Substitutions in a nanobody against a Saganbacteria nucleotidyltransferase family protein

The target was a nucleotidyltransferase family protein from Saganbacteria.

Target sequence: MIMLWKWKKGEENYYEEIFNELEKNKVDYLLIGGLAVALYGIPRVTGDLDLMLNMEPQNLEKFIKVMKKMGFKPKAPVNPEDLADAKKREDWIKTKNMKVFSFQHPNNSYVLIDVMIDNPLNYQEAAEDKKLISCWGTKIYLIPKKLLIKMKKLAGRQQDLSDIEALLKSEEE

Starting nanobody, numbered sequentially rather than by an antibody scheme: QVQLQESGGGLVQAGGSLRLSCAASGSLSDINVVGWYRQAPGKQREFVAISGPGSTTSAGSVKGRFTISRDNAKNTVYLQMNSLEPEDTAVYYCNVLKGLVDYWGQGTQVTVSA

All structures and binding effects described here were computed rather than measured, and would need experiments to confirm them.

Variant 1. The substitution S55H, in the binder's CDR2 loop, gave a variant expected to be a weaker binder than the starting design. Neither sequence could be placed reliably on the target, so there were no contacts to explain why histidine fared worse than the smaller serine. The starting sequence remained the working design.

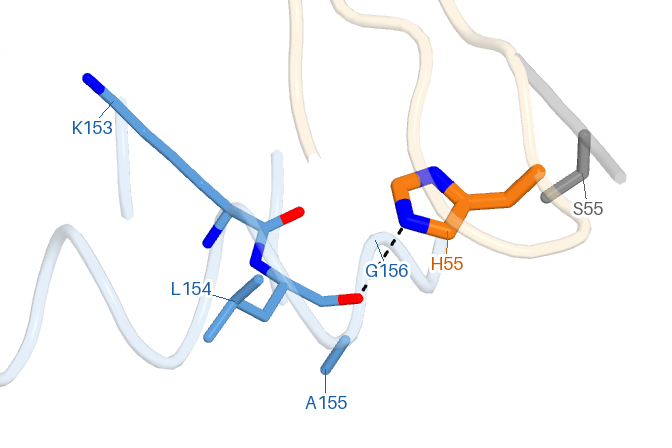
S55H is shown near target K153, L154, A155 and G156, with the old binder laid onto the new pose, the old side chain in gray, the new one in orange and target residues in blue. The close-ups each come from a single predicted structure, whose polar contacts are dashed; the text counts only contacts that most of the models share.

Variant 2. With P53S, also in CDR2, the nanobody was expected to be a stronger binder. It now took up a well-defined position on the target, with the backbone of binder S53 hydrogen-bonded to the backbone of G156 in a target loop. Proline restricts the shape of the chain and has no amide hydrogen to donate, so removing it may have let the two backbones meet. The gain could therefore owe more to losing proline than to adding serine's hydroxyl. P53S entered the working design.

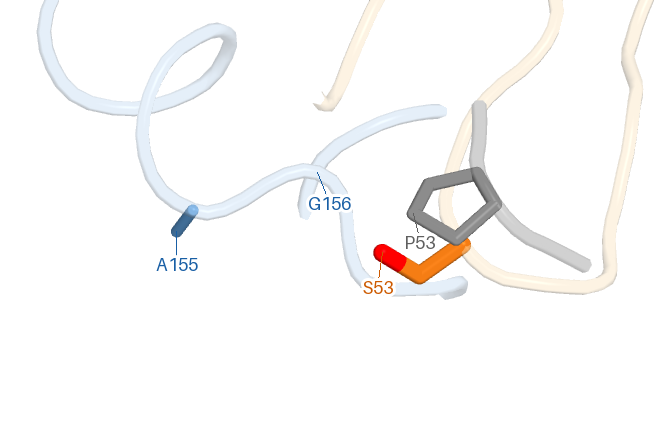
P53S is shown with target A155 and G156.

Variant 3. D102L, in CDR3, was expected to make a much weaker binder than the working design. Binder D102 had formed salt bridges with K150 and K153 on a target helix, and with leucine in its place the nanobody had no dependable position. Leucine is roughly similar to aspartate in shape but has no charge, which suggested that pairing an acid with these lysines was important. D102 was kept.

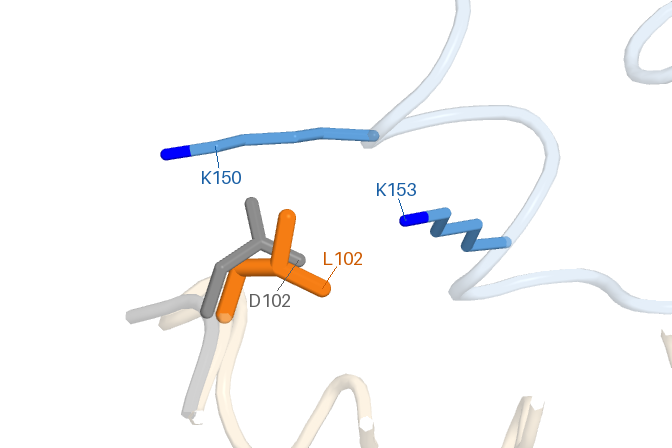
D102L is shown with target K150 and K153, with the variant laid onto the earlier design's pose.

Variant 4. I50S and S55L in CDR2 were combined with G99N in CDR3, and the result was expected to be a far weaker binder. In the working design, binder I50 lay against target L161 and I164, binder S55 rested on target Q158, and binder G99 only grazed target L154. The variant's placement was too uncertain to give new contacts. A small, polar serine would cover the hydrophobic L161 and I164 poorly, which was one plausible cause, although either of the other substitutions could have contributed. None was carried forward.

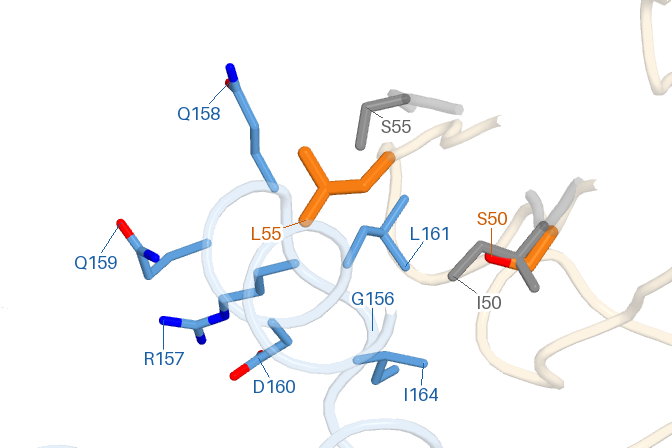
S55L and I50S are shown with target G156 through L161 and I164, with the variant laid onto the earlier design's pose.

Variant 5. The CDR2 pair I50F and G52A was expected to yield a much weaker binder. Before the change, binder I50 met target L161 and I164, while binder G52 lightly touched target G156 and L161. Afterward, no reliable arrangement emerged. Both substitutions added nonpolar bulk, so there may have been too little room for an aromatic ring or an extra methyl group, or the loop may have needed glycine's flexibility. Their effects could not be separated, and the working design stayed as it was.

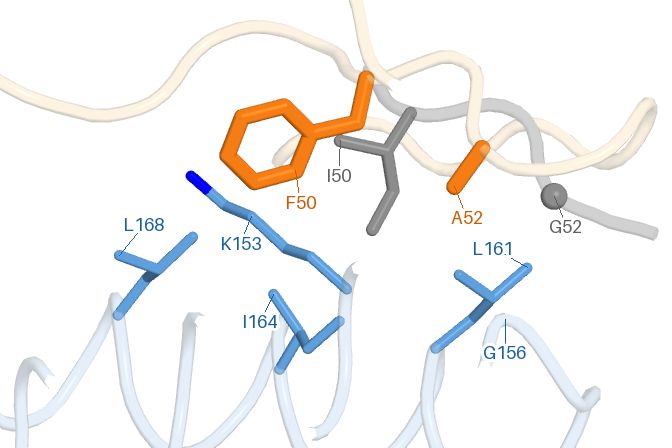
I50F and G52A are shown with target K153, G156, L161, I164 and L168.

Variant 6. A nanobody carrying S55N in CDR2 and L100A in CDR3 was expected to be a weaker binder. Binder S55 had contacted target Q158, and binder L100 had nestled against target P120 and L121 while its backbone hydrogen-bonded to target K150. The variant could not be positioned with confidence. Alanine can make the same backbone bond but has much less hydrophobic reach, so lost packing was a reasonable explanation, with the share due to S55N unknown. Both substitutions were dropped.

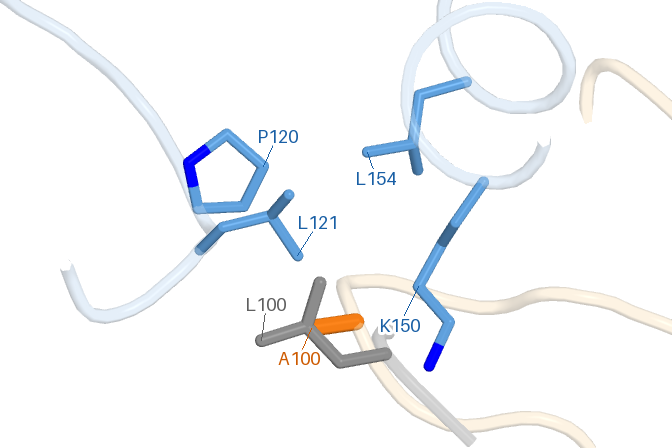
L100A is shown with target P120, L121, K150 and L154.

Variant 7. When N32Y in CDR1 accompanied L100W in CDR3, a far weaker binder was expected. Binder N32 had sat against target L154 and hydrogen-bonded to its backbone, while binder L100 had fitted beside target P120 and L121. With both aromatic residues present, the binding position became uncertain. Tyrosine probably could not reproduce asparagine's short-range hydrogen bond, and tryptophan may have been too large for the space leucine occupied. Neither was tested alone, and neither was kept.

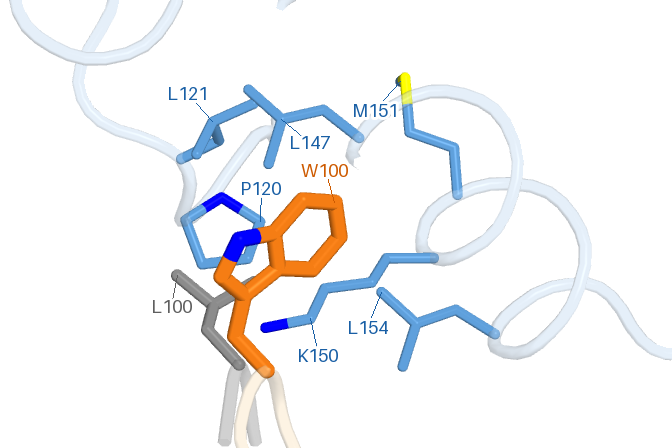
L100W is shown with target P120, L121, L147, K150, M151 and L154.

Variant 8. S55G in CDR2 together with D102R in CDR3 was expected to produce a much weaker binder. The substitutions removed the serine side chain beside target Q158 and reversed the charge that had paired with target K150 and K153, and no trustworthy placement remained. Arginine would tend to repel those lysines. Since losing the acid alone had been so costly in variant 3, D102R was the likelier cause, and little could be concluded about S55G. The working design was unchanged.

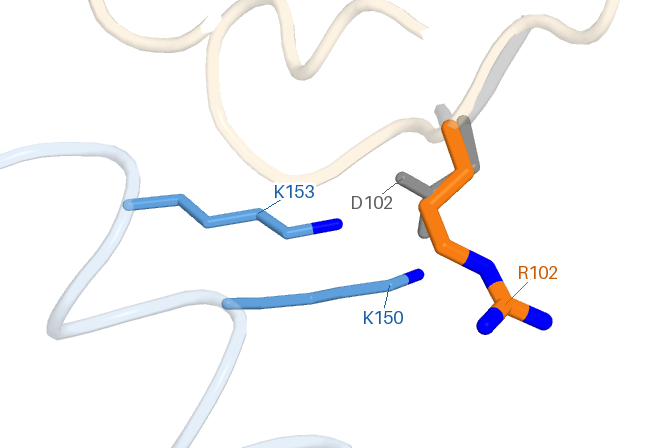
D102R is shown with target K150 and K153, with the variant laid onto the earlier design's pose.

Variant 9. The combination of N32D in CDR1 and G99N in CDR3 was expected to be a far weaker binder. Both original residues had touched target L154, binder G99 only faintly, and the variant lacked a clear binding position. Unlike asparagine, a charged aspartate side chain cannot donate a hydrogen bond, so the link to the backbone of target L154 may have been lost. However, G99N had also been part of variant 4, and disturbing the CDR3 loop by replacing its glycine would fit both results. Neither substitution was retained.

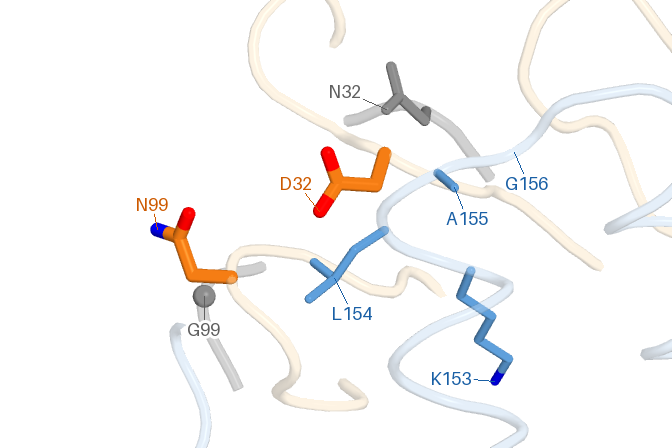
N32D and G99N are shown with target K153, L154, A155 and G156, with the variant laid onto the earlier design's pose.

Variant 10. T57L in CDR2 and L97F in CDR3 gave a nanobody expected to be a stronger binder. At binder position 57, leucine gave up threonine's hydrogen bond to target E165 but lay against both that residue and target L161. Binder F97 covered the same target residues as the leucine before it: K150, K153 and L154. Elsewhere, binder S55 gained a hydrogen bond to target Q158, and binder L100 reached target L154. Lysine and glutamate have hydrocarbon stems beneath their charged tips, so larger nonpolar side chains may have covered this surface more fully. Neither substitution could be credited alone, and both joined P53S in the working design.

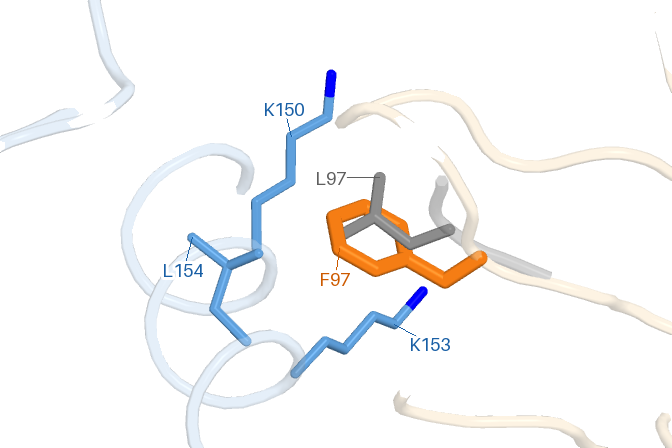
L97F is shown with target K150, K153 and L154.

Variant 11. With T56S in CDR2 and N95E in CDR3, a stronger binder was again expected. Binder N95 had scarcely reached target K153, whereas the longer, negatively charged E95 formed a salt bridge with it. Binder T56 had only brushed target Q158 and L161, whereas S56 hydrogen-bonded through its backbone to Q158. Binder S55 also gained a bond to the backbone of target Q158. Farther away, binder E46 no longer sat close to the like charge of target E172, although binder F47 lost contact with target L168. The salt bridge was an attractive explanation, but the new hydrogen bonds and eased repulsion may also have helped. Both substitutions were carried forward.

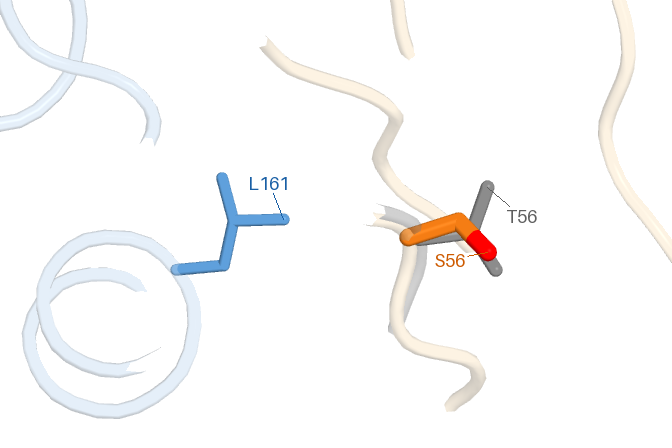
T56S is shown with target L161.

Variant 12. V33S in CDR1, S55G in CDR2 and D102E in CDR3 together were expected to make a stronger binder. Contacts at those positions did not explain the gain. Binder S33 touched target K153 less than valine had, and binder G55 gave up serine's hydrogen bonds to target Q158, leaving only glancing contact with target G156, Q158 and L161. Binder E102 preserved the salt bridge to target K153, by then the only lysine paired with D102. Elsewhere, binder G54 gained a backbone-to-backbone hydrogen bond with target G156, the backbone of binder G60 bonded to target E165, and binder F47 returned to target L168, while binder N32 lost its hydrogen bond to target L154. The smaller residues may have let the nanobody settle more favorably as a whole. All three substitutions entered the working design.

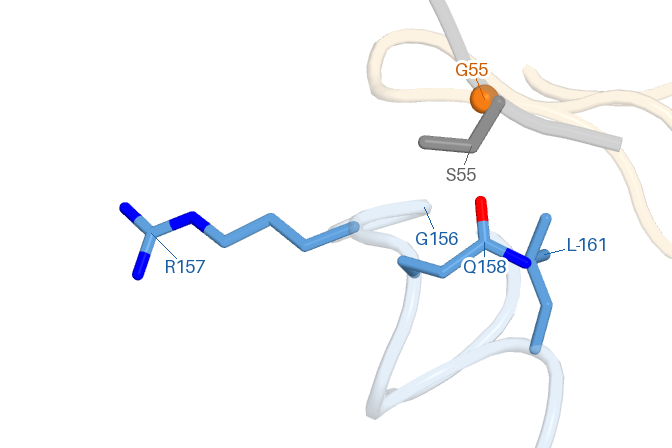
S55G is shown with target G156, R157, Q158 and L161.

Variant 13. Changing CDR2 with G52D, G54R and G55S was expected to give a much weaker binder. These glycines had lain along the target around G156, with binder G54 making the backbone hydrogen bond and the others touching lightly. Without them, the nanobody's position was unresolved. Serine at position 55 had been compatible with earlier working designs, so suspicion fell more on the charged side chains at 52 and 54, which may have crowded or reshaped the loop. The glycines were kept.

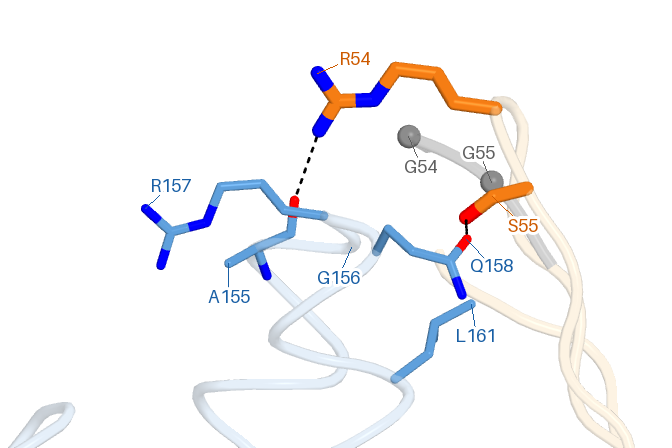
G55S and G54R are shown with target A155, G156, R157, Q158 and L161.

Variant 14. The variant with I50P in CDR2 and F97H in CDR3 was expected to be a far weaker binder. Binder I50 had covered target L161 and I164, and binder F97 had lain across target K150, K153 and L154. No reliable complex was obtained after the change. Proline could have distorted the strand leading into CDR2, while histidine, though aromatic, is more polar than phenylalanine and may have suited the leucine and lysine stems less well. Either could account for the result, and both were discarded.

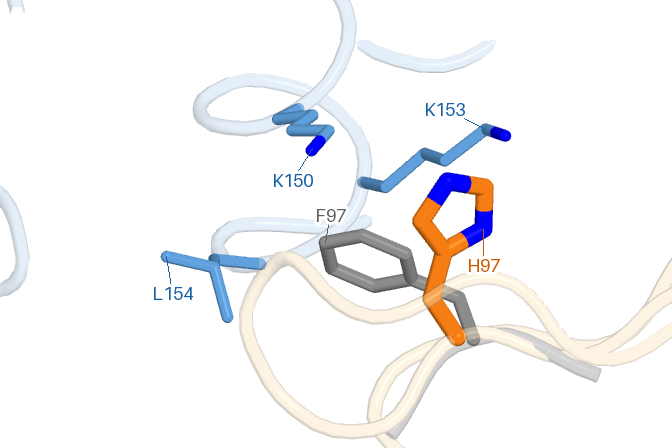
F97H is shown with target K150, K153 and L154, with the variant laid onto the earlier design's pose.

Variant 15. S33N in CDR1 was paired with L100P in CDR3, and the nanobody was expected to be a much weaker binder. Binder N33 made more contact than serine had, resting against target K153 and hydrogen-bonding to its backbone. Binder P100, however, only skimmed target L121 and K150, losing leucine's packing with target P120, L121 and L154 and its backbone hydrogen bond to target K150. Proline's short, constrained ring probably cost more than asparagine added, although the two were not tested separately. Neither was adopted.

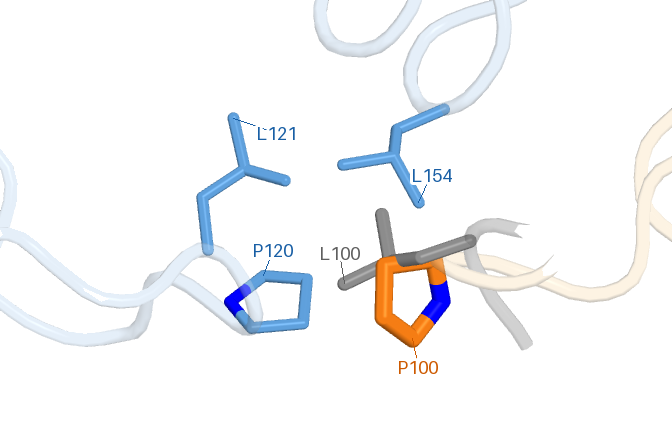
L100P is shown with target P120, L121 and L154.

The best design overall was variant 12, which carried V33S, P53S, S55G, T56S, T57L, N95E, L97F and D102E. It was expected to be a far stronger binder than the starting nanobody, and its interface was predicted with confidence.

Final sequence: QVQLQESGGGLVQAGGSLRLSCAASGSLSDINSVGWYRQAPGKQREFVAISGSGGSLSAGSVKGRFTISRDNAKNTVYLQMNSLEPEDTAVYYCEVFKGLVEYWGQGTQVTVSA

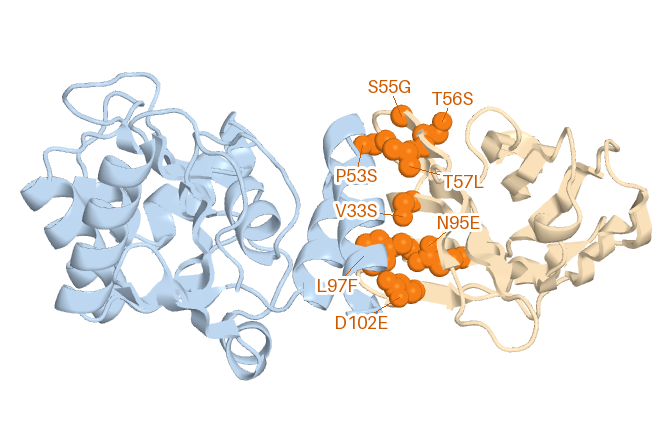
The whole final complex is shown with the target in pale blue, the binder in pale orange and the side chains that differ from the start as orange spheres.

Against the target helix bearing K150, K153 and L154, the predictions favored a mixture of negative charge and hydrophobic cover. Acids at binder positions 95 and 102 paired with target K153, with the clearest evidence at 102, where the charge was removed in isolation. Phenylalanine at 97 covered the helix, leucine at 100 extended the contact to target P120 and L121, and asparagine at 32 rested against target L154.

Around target A155 to Q158, the predictions favored small residues, glycine or serine, at binder positions 52 to 56, where the hydrogen bonds relied heavily on backbone atoms. Along the helical surface from target L161 to L168, they favored aliphatic side chains at binder positions 50 and 57. Binder framework residues Y37, F47 and G60 also met this surface, although none was varied.

The predictions argued against proline at binder position 53 and against losing the acid at 102. On the less direct evidence of combined substitutions, they also favored keeping isoleucine at 50 and leucine at 100 over smaller residues, aromatic rings or proline, and avoiding added side chains at glycines 52, 54 and 99.